The target, an ArnR1-like winged helix-turn-helix domain-containing protein from Thermoprotei: MNPREKLLAMLKAMVDRLVSPSDVIASTGLPRYEVLAAFHVFEALGIVKRVYSRGNYRLYQLTEEGVKLLKALEKKGDIKIDVEEVSIEAQEGEATISVEA

The starting binder, an antibody Fv: VH: QVQLQESGPGLVKPSETLSLTCTVSGYDSISLYSWGWIRQPPGKGLEWIGSILYDRKTYYNPSLKTRVTISVDTSKNQFSLKLSSVTAADTAVYYCARILRHYIPSSGITVLIIMIWGQGTMVTVSS VL: QSALTQPPSASGSPGQSVTISCTGTSSDIGKFDGVSWYQQHPGKAPKLMIYEVSIRNSGVPDRFSGSKSGNTASLTVSGLQAEDEADYYCSSTDSSYNVVFGGGTKLTVL

Folding the sequences together gives this model.
């Protein structure tokens, strides 16, 4: 399974679910270390959000950006990721990710 | 900031079909999500009517199954309820809902959690 | 008759704790690990308070807690406040994906 196929499989396992990384490991059959590392990236990029954490039990939900990435990965061709900084008048900047197929 | 809003006639005659639409805002598309309908007769408890899951399989309350149809119109970001052959017993507040599937490792089952409720719309069945 | 049984009412004074029970009467509800709790104020839509027995939904105060023992789930409201006066419903899902609600418990703050 190539990296794009692995990424797609992980995102599909999260569609319309609350999931732990262990659930994704079980449903995809991917190596544990790859799934755990991917979740760090997913959370950092806003592809998933963590909705619960207690010890090692963590539940995540795919975000709207995660759904956009899933749809883009299902299409043929290259993906463009545009990154822009969103300024908020109240003191904080926020980066957003746009995905185009 | 996802919002669900029920719409449809507030009065339906006996033996006719109750038809409600839920308009969803806050998502770009509703195609990958699961949806449901719940009702509550005046002064009584909650009753699940049915669900349409992300894969478009439907699950209906056995007591209503022969009379219920739930469908999704992704082009309008809407889903709907049709309940045929209504009687006074179908008078209730009807809620549309966003449903989330949750796998429970300790029991190995999946449950449906009602994450977001619409505001509710009263439907009265009267002649 | 629901496969989930709740007392019809419960009451407590401000600052006290109240526990509402939800007992499974059908083996098809599983081991009761998937119970959720909904709060409904009069004239309002219900809202999700707790799922998977004890996990609080976002924005739910920590004075709301859930637990289970055997086939009975419990919602505990500690430090009872006037706004906690509402109807409370437990819910779960059977093996055929039927969503089941308890009959509801009216919580009165005295």
């Amino acid at each position: 399974m190539n990296p794009r196929e692995k990424l797609l499989a992980m995102l599909k396992a999260m569609v319309d679910r609350l999931v732990s990384p262990s659930d994704v490991i079980a449903s995809t059959g991917l190596p544990r270390y790859e799934v755990l590392a991917a979740f760090h990236v997913f959370e950092a990029l806003g592809i998933v959000k963590r909705v619960y954490s207690r010890g090692n039990y963590r539940l995540y939900q795919l975000t709207e950006e995660g759904v956009k990435l899933l749809k883009a990965l299902e299409k043929k061709g290259d993906i463009k990721i545009d990154v822009e900084e969103v300024s908020i008048e109240a003191q904080e900047g926020e980066a957003t990710i746009s995905v185009e197929a | 900031q996802v919002q669900l809003q029920e719409s449809g006639p507030g009065l339906v005659k006996p033996s006719e079909t109750l038809s409600l639409t839920c308009t969803v805002s806050g998502y770009d598309s509703i195609s990958l999500y699961s949806w449901g309908w719940i009702r509550q007769p005046p002064g009584k408890g909650l009753e699940w009517i049915g669900s349409i899951l992300y894969d478009r399989k439907t699950y209906y309350n056995p007591s209503l199954k022969t009379r219920v149809t739930i469908s999704v119109d992704t082009s309008k970001n809407q889903f709907s309820l049709k309940l045929s052959s209504v009687t006074a017993a179908d008078t209730a507040v009807y809620y549309c809902a966003r449903i989330l599937r949750h796998y429970i490792p300790s029991s190995g089952i999946t449950v449906l959690i009602i994450m977001i409720w619409g505001q509710g719309t009263m439907v009265t069945v009267s002649s | 008759q629901s496969a989930l049984t709740q007392p019809p009412s419960a009451s407590g004074s401000p600052g006290q704790s109240v526990t509402i029970s939800c007992t499974g009467t059908s083996s098809d509800i599983g081991k009761f690990d998937g119970v959720s709790w909904y709060q409904q104020h009069p004239g309002k839509a219900p809202k999700l308070m707790i799922y998977e027995v004890s996990i609080r939904n976002s924005g739910v105060p920590d004075r709301f807690s859930g637990s289970k023992s055997g086939n009975t789930a419990s919602l505990t409201v500690s430090g009872l406040q006037a706004e906690d006066e509402a109807d409370y419903y437990c819910s779960s899902t059977d093996s055929s994906y039927n969503v089941v609600f308890g009959g509801g418990t009216k919580l009165t703050v005295l």

The site centers on the target's Val15–Asp16–Arg17–Leu18 loop. Helices beside it present Lys12 and the stretch from Glu64 to Glu74, while strands contribute residues including Tyr52, Leu59 and Gln61. All structures here, and all verdicts on whether binding rises, falls or holds, are computed rather than measured. Numbering is sequential along each chain, and residues without a VH or VL label are the target's.

## Variant 1: two arginines

With VH R56G and R101G, predicted binding is reduced, and no reliable pose emerges. VH Arg56 had no steady target contact, but VH Arg101 in CDR-H3 formed a salt bridge with Asp16 and backbone hydrogen bonds to Asp16 and Leu18. Glycine removes the charge and may loosen that backbone, making R101G the likelier cause.

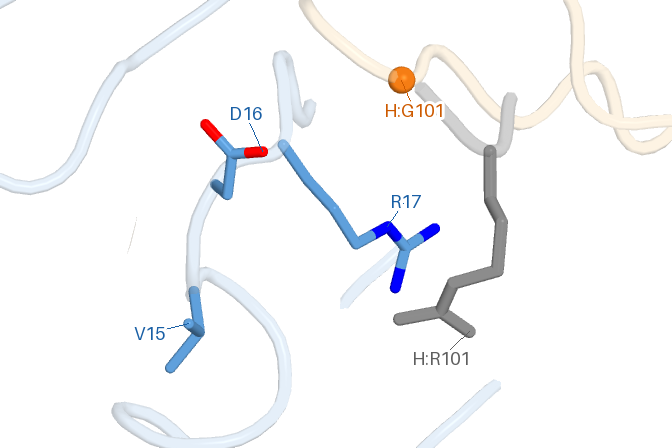
VH R101G beside Val15, Asp16 and Arg17, with the old side chain gray, the new one orange and target residues blue. Each close-up shows one of several predicted models, with close polar atoms joined by dashes; some don't hold up in repeat predictions, and the text doesn't count them.

## Variant 2: two tyrosines

VH Y33H and Y54N come out behind in the prediction. VH Tyr33 hydrogen-bonded to Glu64, whereas histidine only grazes Asp16 and Val67. In CDR-H2, VH Asn54 keeps the tyrosine's contact with Asp16 but loses Val15. Both replacements may simply be too short.

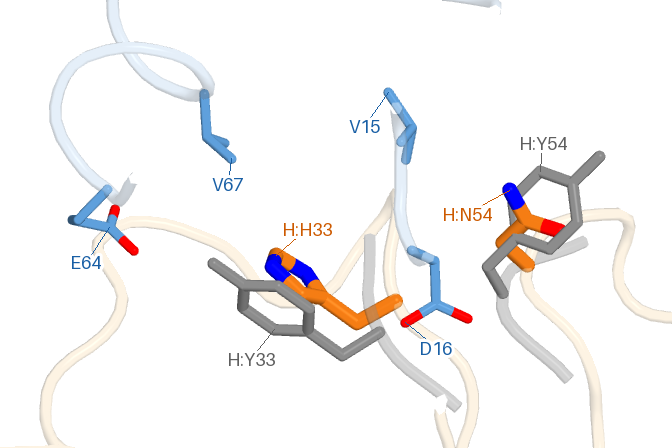
VH Y33H and Y54N with Val15, Asp16, Glu64 and Val67.

## Variant 3: charge in CDR-H3

Combining VH R98D, R101I and I113V is predicted to be severely damaging, leaving the placement uncertain. Both arginines formed salt bridges with Asp16, while VH Ile113 only brushed Leu18. Removing two positive charges and adding a negative one probably suits that aspartate poorly.

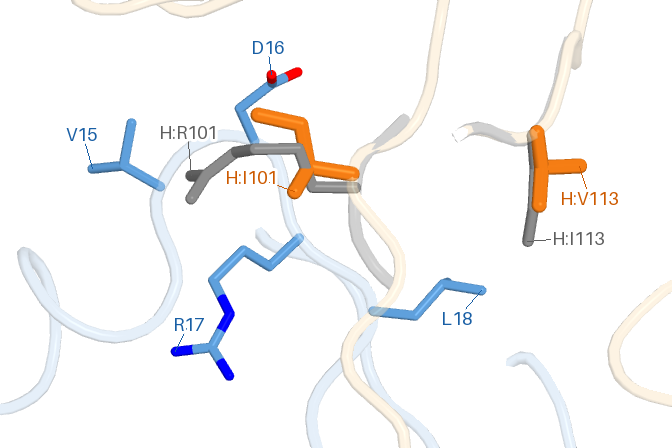
VH R101I and I113V, overlaid on the earlier pose, with target residues Val15 to Leu18.

## Variant 4: redistributing bulk

VH S31T, Y54G and L100F are expected to hurt. VH Phe100 keeps the leucine's packing on Asp16, Arg17 and Leu18 and adds Gln61. However, VH Gly54 gives up Val15, and VH Thr31 loses a faint contact with Lys71. Losing the ring at VH 54 may outweigh the gain.

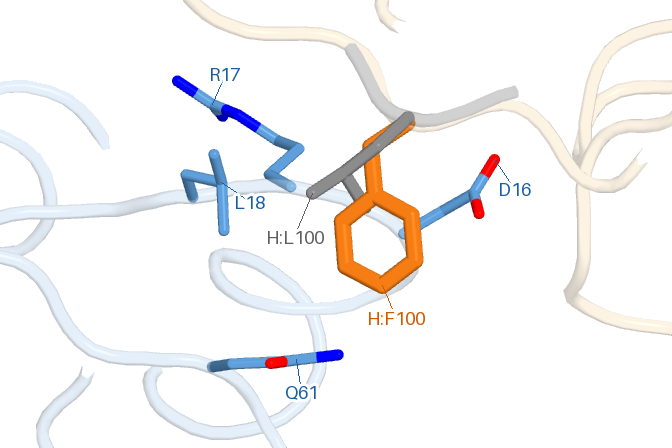
VH L100F with Asp16, Arg17, Leu18 and Gln61.

## Variant 5: polar residues in CDR-H3

After VH L100R and P105T, predicted binding is much weaker, with no dependable pose. VH Leu100 lay against Arg17 and Leu18, where arginine would bring like charge to one and a polar tip to the other. VH Pro105 hardly met the target, but may have held the loop's shape.

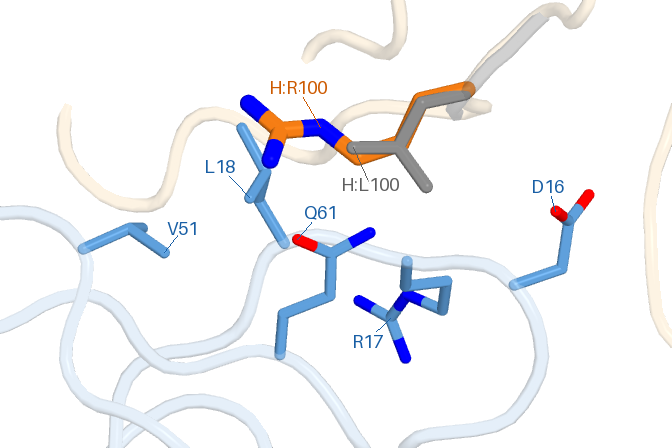
VH L100R, overlaid on the earlier pose, near Asp16, Arg17, Leu18 and Gln61.

## Variant 6: CDR-H1 and a histidine

The trio VH L32N, S34K and H102V falls far behind in the prediction, and its position is unresolved. VH Leu32 rested on Lys71, VH Ser34 hydrogen-bonded to Asp16, and VH His102 lay against Leu18 and Leu59. Lysine complements aspartate in charge, but may not fit where a serine sat.

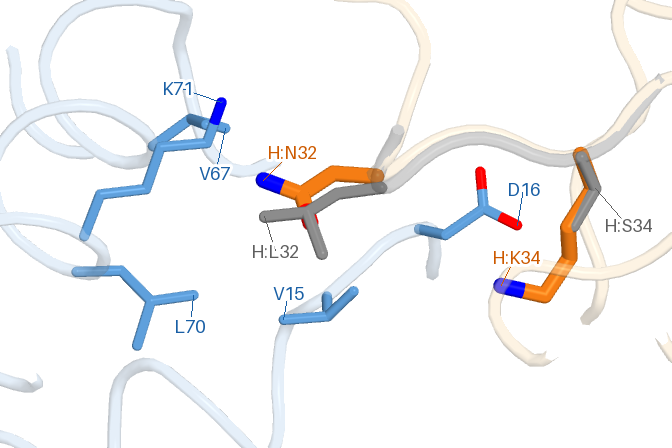
VH L32N and S34K, overlaid on the earlier pose, near Val15, Asp16 and Lys71.

## Variant 7: three aliphatic residues

VH L32G, I99L and I109R greatly reduce predicted binding, and no convincing complex forms. VH Ile99 only skimmed Asp16, and VH Ile109 had no lasting contact. The clearest loss is the VH Leu32 side chain against Lys71, though the new arginine could also disturb CDR-H3.

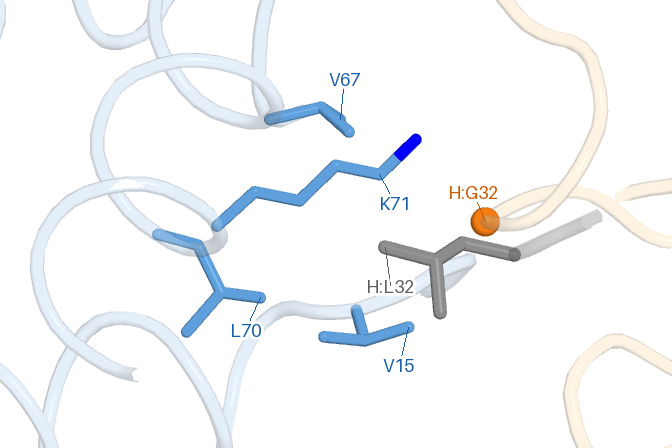
VH L32G with Val15, Val67, Leu70 and Lys71.

## Variant 8: opposite edges

Pairing VH Y27K with VL I55V is expected to hurt badly, with no trustworthy pose. VH Tyr27 packed against Glu64, and VL Ile55 against Tyr52. Lysine might pair with the glutamate, but it lacks a flat ring and could be repelled by nearby Lys68. Valine offers Tyr52 less surface.

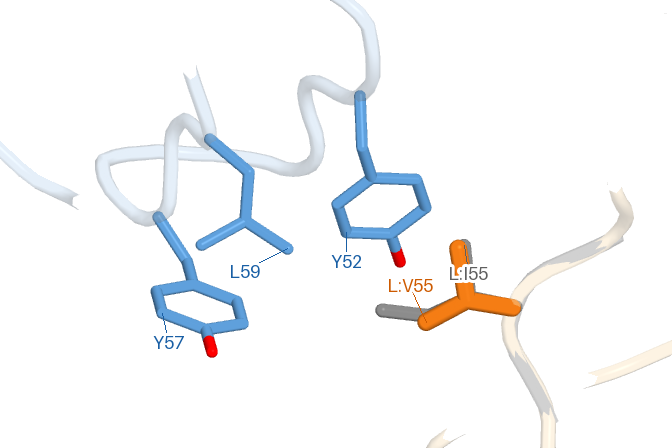
VL I55V, overlaid on the earlier pose, with Tyr52, Tyr57 and Leu59.

## Variant 9: a tyrosine and an arginine

With VH L32Y, Y54R and I114L, predicted binding is improved, making this the best design so far. Where leucine packed only on Lys71, VH Tyr32 also covers Val15, Leu70 and Glu74 and hydrogen-bonds to the glutamate. A ring with a polar tip plausibly suits this greasy patch with its charged rim.

VH Arg54 keeps the tyrosine's packing on Val15 but not Asp16, and VH Leu114 stays off the target. Elsewhere, VH Tyr27 and VH Tyr33 let go of Glu64, VH Asp28 gains a salt bridge to Lys71, and VL Tyr51 hydrogen-bonds to Gln61.

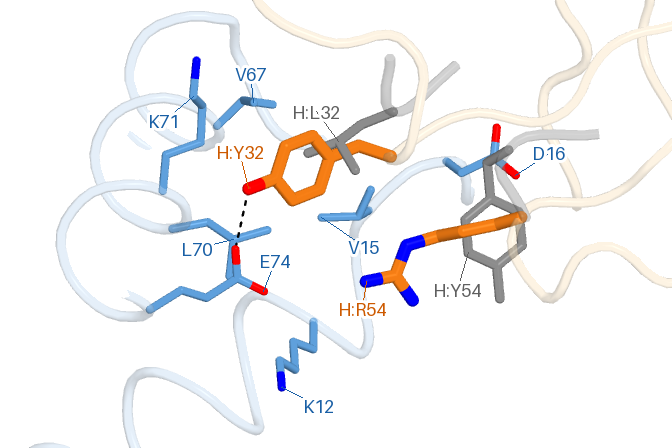
VH L32Y and Y54R with Lys12, Val15, Asp16, Leu70, Lys71 and Glu74.

## Variant 10: three neighbors

Predicted binding drops sharply with VH Y32R, Y33L and S34N, and the pose becomes unreliable. VH Tyr33 was only lightly engaged, but the other edits replace the ring on the helical patch and the serine bonded to Asp16. Arginine could pair with Glu74, yet would also sit beside positive Lys71.

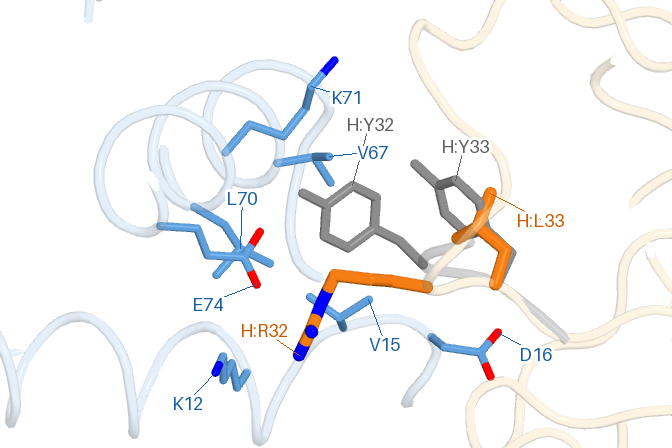
VH Y32R and Y33L, overlaid on the earlier pose, near Val15, Asp16, Lys71 and Glu74.

## Variant 11: both CDR3 loops

VH I99L and S107Y, together with VL V99I, are predicted to be advantageous and are carried forward. VH 99 still only skims Asp16, and the other two make no steady contact before or after, so any effect is probably indirect.

Elsewhere, VH Tyr32 adds Val67, VH Arg54 hydrogen-bonds to the Val15 backbone, and the VH Tyr27 backbone bonds to Lys71. The VH Asp28 salt bridge and the VH His102 contact with Leu59 disappear. Since I99L also appeared in variant 7, it seems unlikely to explain that drop alone.

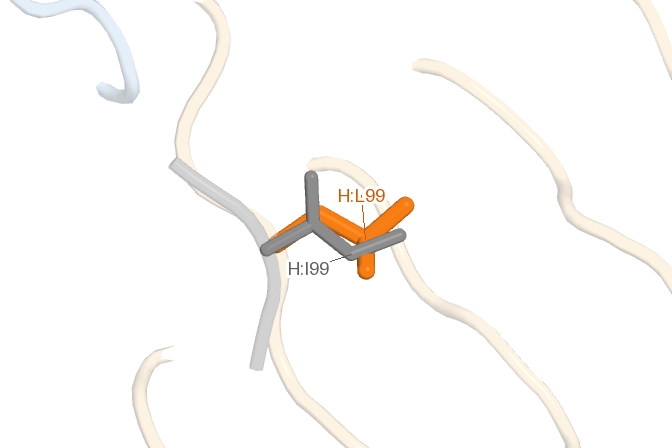
VH I99L, with no target residue close enough to be drawn.

## Variant 12: CDRs H1, H2 and H3

VH Y32G, R54Y and R101G leave predicted binding far weaker, without a credible pose. In the best design so far, both arginines form salt bridges with Asp16, and VH Arg54 also bonds to the backbone of Lys12 and Val15. These edits remove both charges along with the ring covering the helical patch, so the blame cannot be divided.

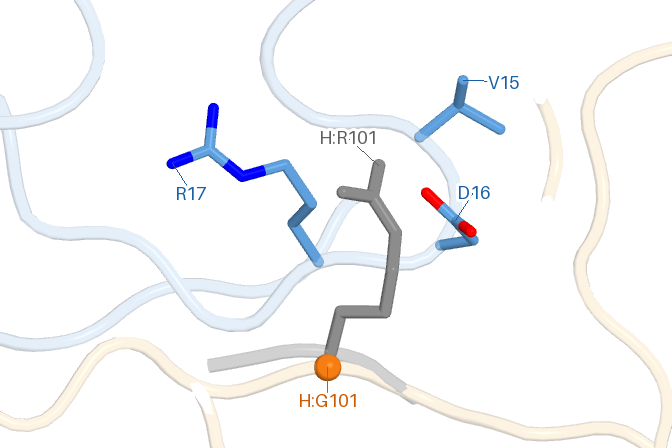
VH R101G, overlaid on the earlier pose, with Val15, Asp16 and Arg17.

## Variant 13: moving the aromatic ring

VH S29W, Y32L and R54H come out far behind in the prediction. VH Trp29 packs on Val67, Lys68 and Lys71, where serine made only a glancing contact. But VH Leu32 retains just Val15, and VH His54 merely grazes Asp16, losing the salt bridge and backbone bonds. The added packing apparently cannot repay those losses.

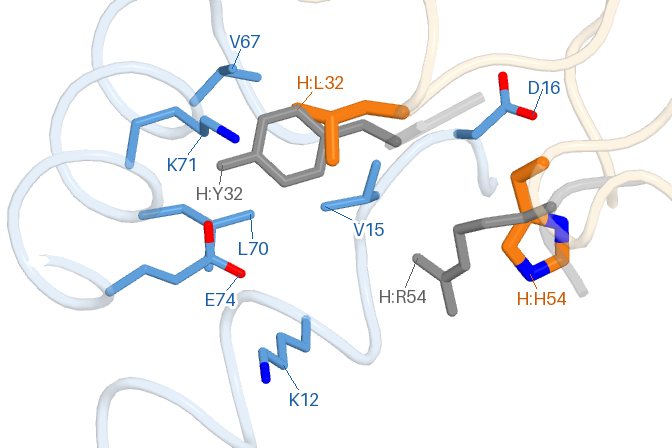
VH Y32L and R54H with Lys12, Val15, Asp16, Val67, Leu70, Lys71 and Glu74.

## Variant 14: two conservative swaps

VH D28E and V111T are expected to help, and this becomes the best design so far. VH Asp28 brushed Lys71, while the glutamate has no steady partner. VH 111 stays off the target, and VL Glu52 stops packing on Leu18. The contacts do not explain the gain.

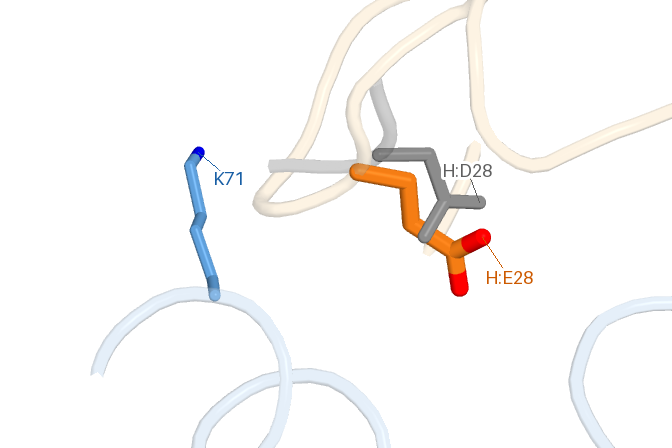
VH D28E with Lys71.

## Variant 15: aromatic and aliphatic swaps

Together, VH Y32W, VH H102F and VL I55L are predicted to be highly damaging, and no clear pose results. Tryptophan is bulkier than tyrosine and lacks the hydroxyl suited to Glu74. Phenylalanine removes the polar groups of VH His102 beside Leu18, and leucine reshapes the VL contact with Val51 and Tyr52. Any of these could spoil a close fit.

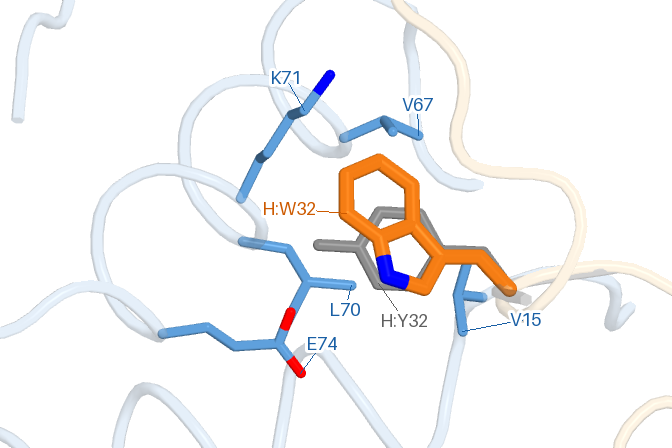
VH Y32W, overlaid on the earlier pose, with Val15, Val67, Leu70, Lys71 and Glu74.

## Variant 16: around the target loop

For VH Y33F, VH L100M and VL Y51N, predicted binding is greatly reduced. VH Phe33 keeps Val15 and VH Met100 keeps Arg17, Leu18 and Gln61, but both stop packing on Asp16. In the framework, VL Asn51 loses the tyrosine's hydrogen bond to Gln61 and scarcely reaches Leu18. Thinner coverage of the loop is a plausible cause.

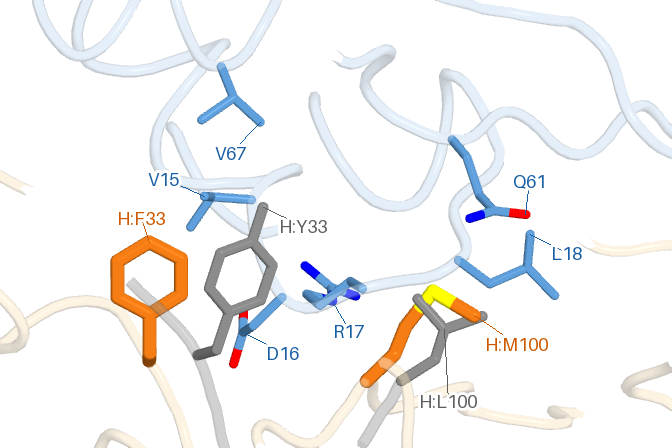
VH L100M and Y33F with Val15, Asp16, Arg17, Leu18, Gln61 and Val67.

## What this target wants

The best design overall is variant 14, far ahead of the start in predicted binding and with a confidently modelled interface. It carries VH D28E, L32Y, Y54R, I99L, S107Y, V111T and I114L, plus VL V99I.

Its sequence: VH: QVQLQESGPGLVKPSETLSLTCTVSGYESISYYSWGWIRQPPGKGLEWIGSILRDRKTYYNPSLKTRVTISVDTSKNQFSLKLSSVTAADTAVYYCARLLRHYIPSYGITTLILMIWGQGTMVTVSS VL: QSALTQPPSASGSPGQSVTISCTGTSSDIGKFDGVSWYQQHPGKAPKLMIYEVSIRNSGVPDRFSGSKSGNTASLTVSGLQAEDEADYYCSSTDSSYNIVFGGGTKLTVL

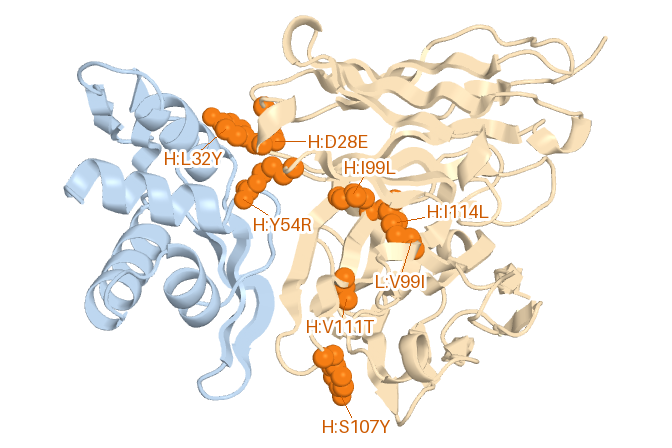
The final complex, with the target pale blue, the binder pale orange and side chains that differ from the start as orange spheres.

Every variant combined edits, so preferences at single positions remain inferences. The predictions favor surrounding Asp16 with arginines at VH 54 and 101 and a small hydrogen-bonding serine at VH 34, while keeping the backbone pairing of CDR-H3 with the target loop. On the helical side, they favor tyrosine at VH 32, its ring on Val15, Val67, Leu70 and Lys71 and its hydroxyl toward Glu74, flanked by tyrosines at VH 27 and 33. Around Leu18 and the strands, they favor VH Leu100, VH His102, VL Tyr51 and VL Ile55.

The predictions argue against stripping positive charge from around Asp16, shortening VH 54, or putting arginine at VH 100 beside Arg17. They also discourage replacing VH Tyr32, whether with something smaller, larger or charged, and trading established contacts for new packing elsewhere.